# Swaps at the interface with an ANTAR domain-containing protein

The target is an ANTAR domain-containing protein from Streptomyces.

Target sequence: MLSKNRGDGAGKEFSHALGSHASVERATGVLHAVHGMSPAAGFEVLREVAQHTGLTLHSVAESVMAWALGGPLPEMVDQELNAAVRRRMPGDGTQQPG

Starting antibody Fv, with VH and VL each numbered sequentially: VH: QVQLQESGPGLVAPSQSLSITCTVSGFSLTSYNVNWVRQPPGKGLEWLGMIELDGDTNYNSALKSRLSISKDNSKSQVFLKMNSLHTDDTARYYCARLGDTGMDYWGQGTTVTVSS VL: DIVLTQSPASLSASVGETVTITCRASGNISRFLAWYQQKQGKSPQLLVYYASNLADGVPSRFSGSGSGTQYSLKINSLQPDDFGSYYCQHLYNYPRTFGGGTKLEIK

The predicted pose of the binder on its target:
Amino acid sequence: MLSKNRGDGAGKEFSHALGSHASVERATGVLHAVHGMSPAAGFEVLREVAQHTGLTLHSVAESVMAWALGGPLPEMVDQELNAAVRRRMPGDGTQQPG
Amino acid sequence: QVQLQESGPGLVAPSQSLSITCTVSGFSLTSYNVNWVRQPPGKGLEWLGMIELDGDTNYNSALKSRLSISKDNSKSQVFLKMNSLHTDDTARYYCARLGDTGMDYWGQGTTVTVSS
Amino acid sequence: DIVLTQSPASLSASVGETVTITCRASGNISRFLAWYQQKQGKSPQLLVYYASNLADGVPSRFSGSGSGTQYSLKINSLQPDDFGSYYCQHLYNYPRTFGGGTKLEIK
Repeated sequence: MLSKNRGDGAGKEFSHALGSHASVERATGVLHAVHGMSPAAGFEVLREVAQHTGLTLHSVAESVMAWALGGPLPEMVDQELNAAVRRRMPGDGTQQPG
Repeated sequence: QVQLQESGPGLVAPSQSLSITCTVSGFSLTSYNVNWVRQPPGKGLEWLGMIELDGDTNYNSALKSRLSISKDNSKSQVFLKMNSLHTDDTARYYCARLGDTGMDYWGQGTTVTVSS
Repeated sequence: DIVLTQSPASLSASVGETVTITCRASGNISRFLAWYQQKQGKSPQLLVYYASNLADGVPSRFSGSGSGTQYSLKINSLQPDDFGSYYCQHLYNYPRTFGGGTKLEIK
């Protein structure tokens, strides 16, 4: 995620916790680039995947980032990610190949 | 401020059932999954199961026929039930939150002794 | 089920030494591995997540590494406060099994 609006509002324990949030922001950027999802929708996709796989949000985000760089998605993540994206993408033939 | 606290029976007879309540505060059970883990005296950690935000559960394969995890979101409580107790079920029982990075907050645990 | 084999089961070392604990998975867990520290009489505490990220407040003398089926926790310049047990856990699929643990004793 390249948006700075979420990072500037955080008063969290500076720098020490940023690793997991930065990964999530970058992963939503990937979903925006690949699927055209808004940052909010991309975040909800990542959260839904974490919920349905029982993985941490950070792990899901890192998996998406690794996939964007050419690596494989773990099967659980792949299945749940595809399902979550499909539920949010209209089935109207938008011509946005994944 | 995130806290989890287990409350259990202490001593239970073999063949009976165990019920433990995990009361949480500082976070919502609609936002985080909760795990149960036990530790027999002098031994390692054993994952028992997890309840997800929507109430779906997953269990340790060896124990799943005897385990049931449920929750009440409005009371901020997660429940562990284990049937048909053996003395080998003697352990300290923990609940732990699955946070954004891992199991980041744990209760103090409650000791359950299975003895006649 | 994925089995995690930790080694060594126990280890004695002196303050200032460097120790390495290993965790071998019976199948690929794609870095979905956490390390926990448990001091005697206390609850476990998250130490490392996603194989190599330190949890908040964990000193930089701890480091995790690995991929695939082979993972390690390294403690540089061992301190008295590092005494206790260490567990790896995978979060790749179900069940979310733990390794057998490593008891670290300070000489």

Structures and outcomes here are all computed: a prediction model's score for the interface, not a laboratory assay, decides how each candidate is labelled.

## VL Tyr92Phe

Would VL Tyr92Phe leave the binder binding the target any differently from the running best?

Result: Yes, far more weakly, by prediction; the running best stays. Tyr92, in CDR-L3, rests against target Pro74. Phe keeps the ring and loses only the hydroxyl, yet the model no longer places the variant with confidence. The known contacts don't explain so large a drop.

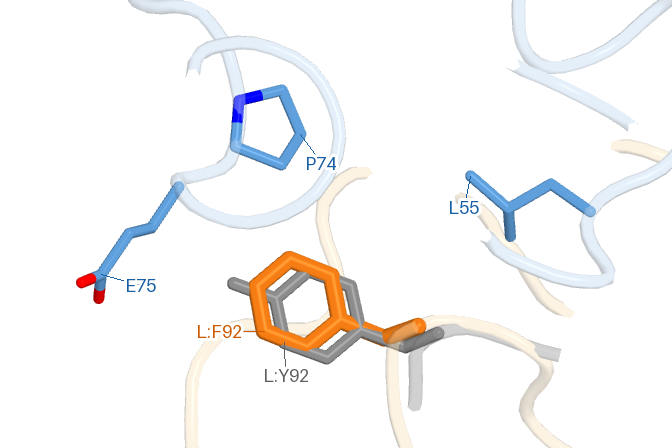
VL Tyr92Phe, with the old side chain in gray, the new one in orange and target residues Leu55, Pro74 and Glu75 in blue. Dashes in these pictures mark polar contacts in a single prediction; the text follows the consensus of the predictions, so the two can differ.

## VH Thr101Gly

I'm tempted to drop VH Thr101Gly from the panel. Would that mean missing a better binder?

Result: No, drop it; predicted binding declines sharply, and the running best is kept. Thr101, in CDR-H3, makes only light contact with target Ser20 and Thr56. Gly has no side chain to offer them and makes the loop more flexible, which may be why no reliable pose emerges.

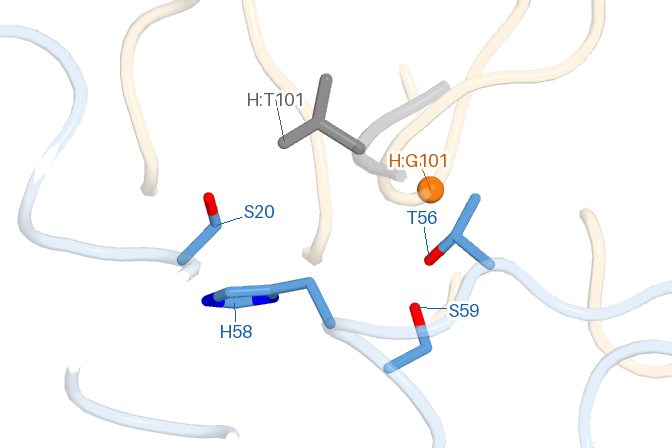
VH Thr101Gly, laid onto the earlier design's pose, with target residues Ser20, Thr56, His58 and Ser59.

## VL Asp56Tyr

Suppose VL Asp56Tyr were present. Would this binder become a poorer binder of the target?

Result: Yes, a poorer one, the model predicts, so the swap is not carried forward. Asp56, in CDR-L2, sits at the margin, just reaching target Ala17. Tyr is much larger and uncharged; its bulk may fit badly there, though without a trustworthy pose this stays a guess.

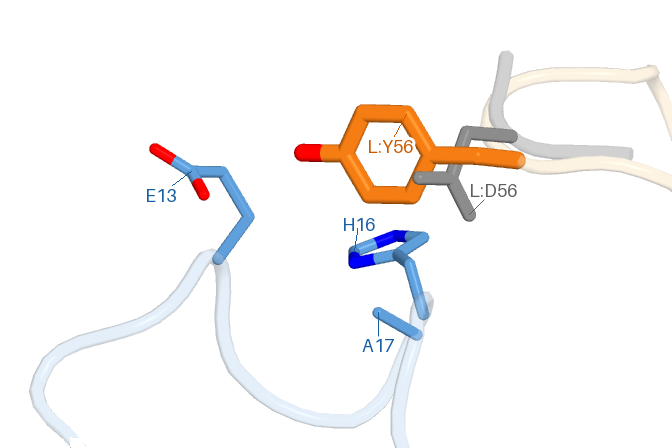
VL Asp56Tyr, laid onto the earlier design's pose, with target residues Glu13, His16 and Ala17.

## VH Glu52Thr with VH Thr101Gly

Tell me whether the variant with VH Glu52Thr and VH Thr101Gly gains or loses affinity for the target.

Result: It loses a great deal of predicted affinity, and the running best is unchanged. Glu52, in CDR-H2, lightly contacts target Gln51, His52, Thr53 and Gly54; Thr is shorter and uncharged. But Thr101Gly alone already brings a large loss, so this pair says little about Glu52Thr. Neither new residue is placed confidently.

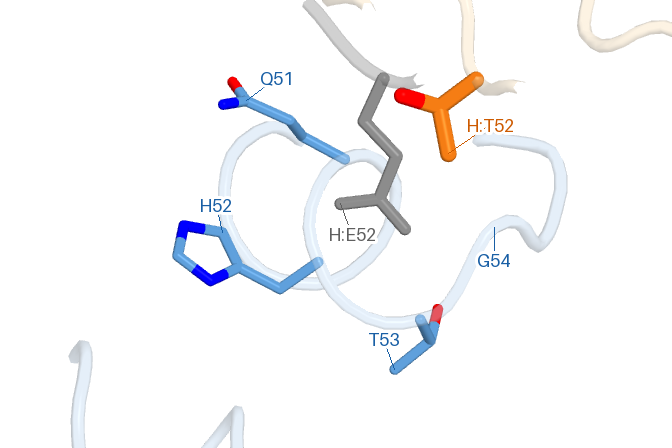
VH Glu52Thr, with target residues Gln51, His52, Thr53 and Gly54.

## VH Asn33Phe with VH Gly102Phe

Briefly: VH Asn33Phe plus VH Gly102Phe, and binding?

Result: Impairs it badly, by prediction; the running best stands. Asn33, in CDR-H1, lightly meets target Gln51 and Gly54, while Gly102, in CDR-H3, grazes Thr56. Two large aromatic rings replace small residues, so crowding is a plausible cause. The pose is uncertain, and the pair cannot show which swap does the harm.

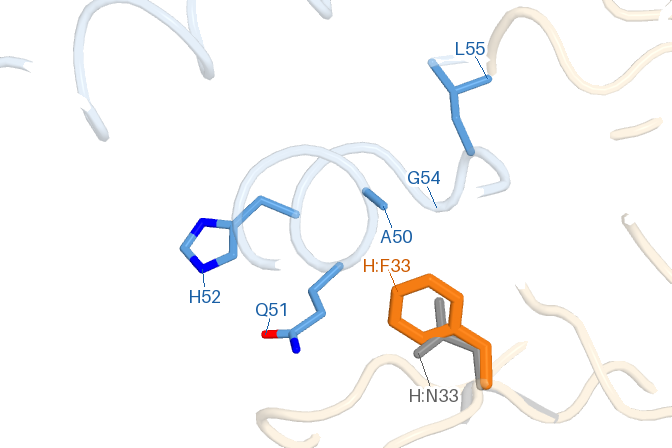
VH Asn33Phe, laid onto the earlier design's pose, with target residues Ala50, Gln51, His52, Gly54 and Leu55.

## VH Glu52Leu with VH Asp56Asn

Could you possibly give me your verdict on VH Glu52Leu with VH Asp56Asn: a help, a hindrance, or neither for binding the target?

Result: A help, and a large one, in the model's view; this candidate becomes the running best. Both swaps are in CDR-H2. Leu52 still lightly touches target Gln51, His52 and Gly54, but no longer Thr53. Residue 56 has no steady target contact before or after. Elsewhere, VH Asp100 gains a backbone-to-backbone hydrogen bond with target Leu57. Each swap removes a negative charge, which may suit this surface, but their shares cannot be separated.

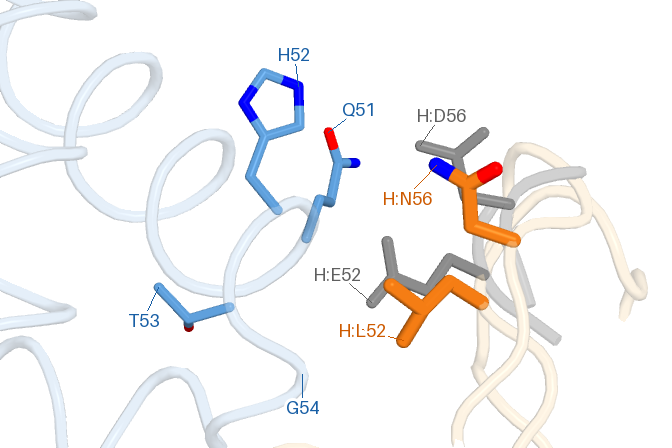
VH Glu52Leu and VH Asp56Asn, with target residues Gln51, His52, Thr53 and Gly54.

## VH Asp100Val

Would VH Asp100Val leave the binder binding the target any differently from the running best?

Result: Yes, much more weakly, by prediction; the swap is not kept. Asp100, in CDR-H3, packs against target Leu57, and its backbone hydrogen-bonds with the backbones of Leu57 and His58. Val replaces a charged side chain with a greasy, branched one. That may unsettle the loop holding those bonds, but the variant's pose is too uncertain to check.

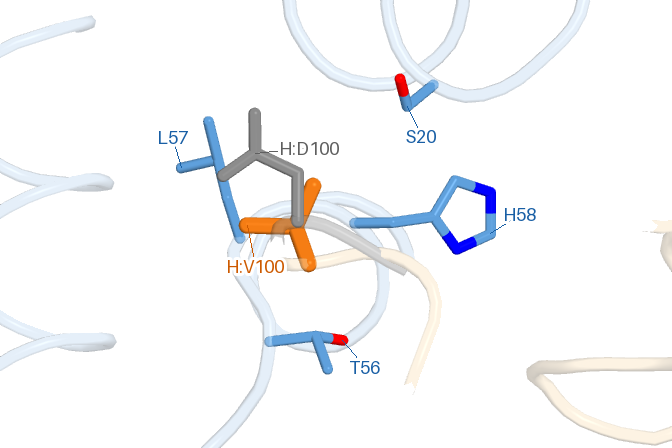
VH Asp100Val, laid onto the earlier design's pose, with target residues Ser20, Thr56, Leu57 and His58.

## VL Phe32Lys with VL Tyr50Arg

I'm tempted to drop VL Phe32Lys with VL Tyr50Arg from the panel. Would that mean missing a better binder?

Result: No, drop it; predicted binding falls steeply, and the running best remains. Phe32, in CDR-L1, packs against target Leu55, Ser59 and Pro74. Tyr50, in CDR-L2, covers His58, Ser59 and Glu62. Both aromatic rings give way to flexible, positively charged chains, probably a poor trade for packing. No dependable pose shows which loss matters more.

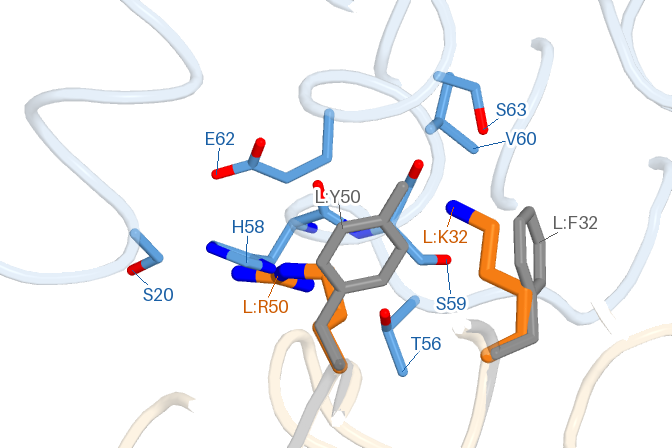
VL Phe32Lys and VL Tyr50Arg, laid onto the earlier design's pose, with target residues Ser20, Thr56, His58, Ser59, Val60, Glu62 and Ser63.

## VL Tyr94Phe

Suppose VL Tyr94Phe were present. Would this binder become a poorer binder of the target?

Result: No, about as good as before, by prediction; with no gain, it is not carried forward. Tyr94, in CDR-L3, hydrogen-bonds through its side chain to the backbone of target Thr53 and packs against Met76. Phe94 cannot make that bond and only skims Thr53 and Gly54, while VH Met50 loses its packing on Gly54. Even so, the score holds, suggesting that the hydroxyl adds little here.

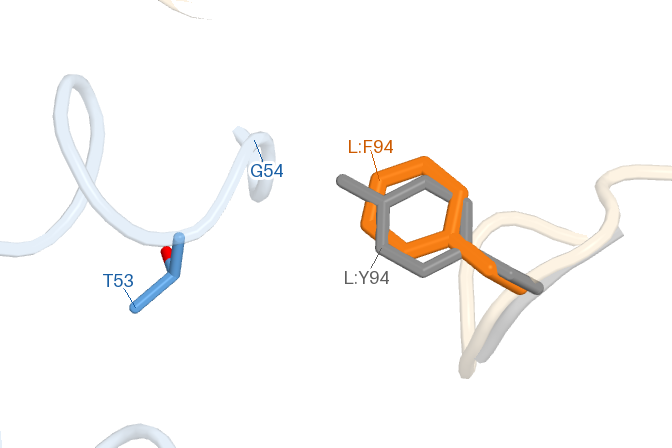
VL Tyr94Phe, with the old binder laid onto the new pose and target residues Thr53 and Gly54.

## VH Asp100Glu with VL Tyr50Ser

Tell me whether the variant with VH Asp100Glu and VL Tyr50Ser gains or loses affinity for the target.

Result: It loses predicted affinity, and the running best holds. Glu100 keeps the negative charge, the packing on target Leu57 and both backbone bonds, to Leu57 and His58. Ser50 gives up Tyr's packing on His58, Ser59 and Glu62 for a hydrogen bond to His58. The lost ring is the likelier cause, though the pair does not prove it.

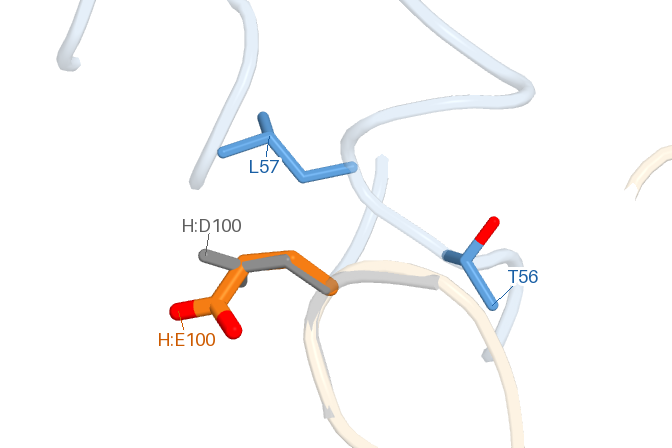
VH Asp100Glu, with the old binder laid onto the new pose and target residues Thr56 and Leu57.

## VL Tyr92Leu

Briefly: VL Tyr92Leu and binding?

Result: Improves it, by prediction, and this candidate becomes the running best. Leu92 packs against target Pro74, just as Tyr92 did. A compact greasy side chain probably suits this nonpolar neighbor. Leu lacks the hydroxyl too, so its absence alone cannot account for the poor showing of Phe.

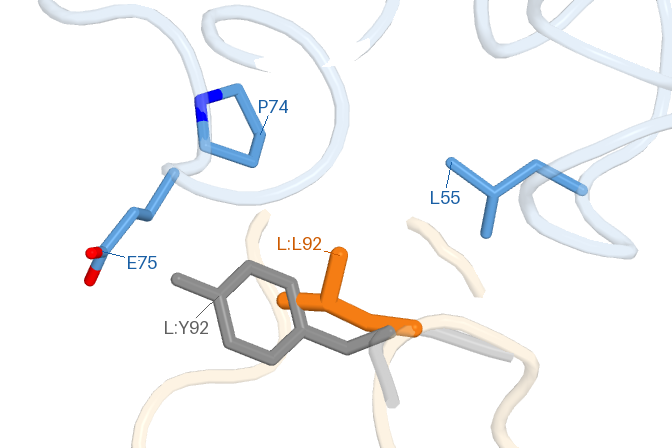
VL Tyr92Leu, with target residues Leu55, Pro74 and Glu75.

## VL Leu92Asn

Could you possibly give me your verdict on VL Leu92Asn: a help, a hindrance, or neither for binding the target?

Result: A hindrance, and a severe one, by prediction; Leu92 stays in the running best. Asn is similar in size but polar. It loses the packing on target Pro74 and only brushes Met76. VL Arg96 newly packs against Gly54, without rescuing the score. A polar amide is probably a poor partner for this greasy spot.

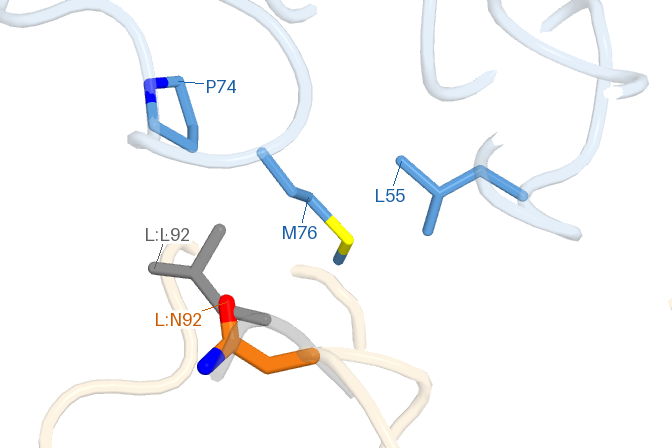
VL Leu92Asn, with target residues Leu55, Pro74 and Met76.

## VH Thr101Asp

Would VH Thr101Asp leave the binder binding the target any differently from the running best?

Result: Yes, more weakly, the model expects, and the swap is set aside. Thr101 lightly touches target Ser20, Thr56 and His58; Asp101 keeps the last two and loses Ser20. The contacts change little, so the added negative charge may be what costs.

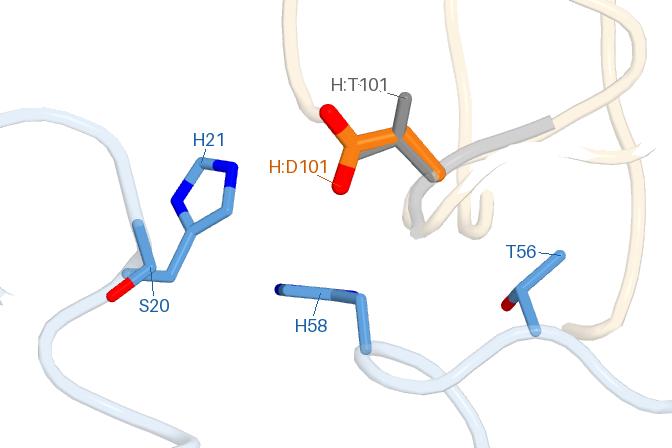
VH Thr101Asp, with target residues Ser20, His21, Thr56 and His58.

## VL Tyr50Gly with VL Asn53Ser

I'm tempted to drop VL Tyr50Gly with VL Asn53Ser from the panel. Would that mean missing a better binder?

Result: No, drop it; predicted binding declines, and the running best is unchanged. Both positions are in CDR-L2. Gly50 loses the packing on target His58, Ser59 and Glu62, keeping a faint touch on His58. Ser53 grazes His58 much as Asn53 did. The missing ring at 50 is the likelier culprit, but the swaps came together.

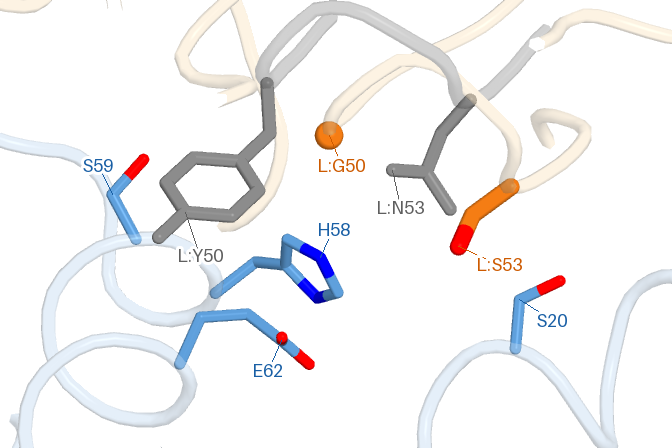
VL Tyr50Gly and VL Asn53Ser, with target residues Ser20, His58, Ser59 and Glu62.

## VL Arg96Tyr

Suppose VL Arg96Tyr were present. Would this binder become a poorer binder of the target?

Result: Yes, a much poorer one, by prediction; Arg96 stays. This CDR-L3 side chain hydrogen-bonds to the backbone of target Gly54, and Tyr96 does the same. The losses lie nearby: VL Phe32 no longer packs on Leu55 and Pro74, nor VL Tyr50 on Ser59. The rigid ring may push its neighbors out of place.

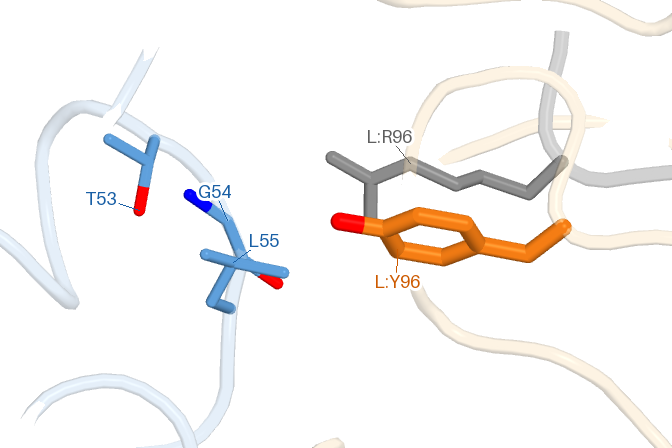
VL Arg96Tyr, with target residues Thr53, Gly54 and Leu55.

## The overall best

The last running best is the overall best: the start plus VH Glu52Leu, VH Asp56Asn and VL Tyr92Leu. It is predicted to bind far better than the start.

Final sequence: VH: QVQLQESGPGLVAPSQSLSITCTVSGFSLTSYNVNWVRQPPGKGLEWLGMILLDGNTNYNSALKSRLSISKDNSKSQVFLKMNSLHTDDTARYYCARLGDTGMDYWGQGTTVTVSS VL: DIVLTQSPASLSASVGETVTITCRASGNISRFLAWYQQKQGKSPQLLVYYASNLADGVPSRFSGSGSGTQYSLKINSLQPDDFGSYYCQHLLNYPRTFGGGTKLEIK

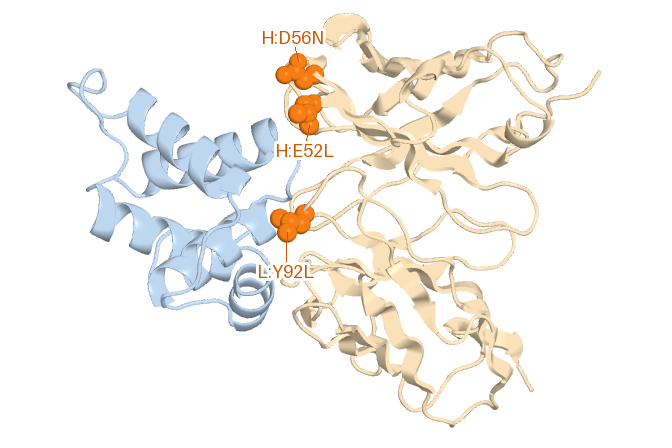
The whole final complex, with the target in pale blue, the binder in pale orange and the side chains that differ from the start as orange spheres.

## What this target wants from a binder

The predictions favor a greasy, compact side chain at VL 92, against target Pro74: Leu beats Tyr, while Asn and, less explicably, Phe do badly. They favor keeping aromatic rings at VL 50, over His58, Ser59 and Glu62, and at VL 32, over Leu55, Ser59 and Pro74, although both were tested only in pairs. VL 94 tolerates Tyr or Phe. VL 96 is best left as Arg, since keeping the bond to Gly54 is not enough.

On VH, Asp100 anchors CDR-H3 beside Leu57 and His58; avoid Val there, while Glu keeps the contacts but remains untested alone. Thr101 is best left as it is, as both Gly and Asp cost predicted binding. In CDR-H2, Leu52 and Asn56 together are favored over two acids, with credit unassigned. VH Met50, Leu53 and Leu98 and VL Tyr49 also pack on the target, but no swap tests them. Be wary of adding bulky rings at VL 56, or at VH 33 and 102 together.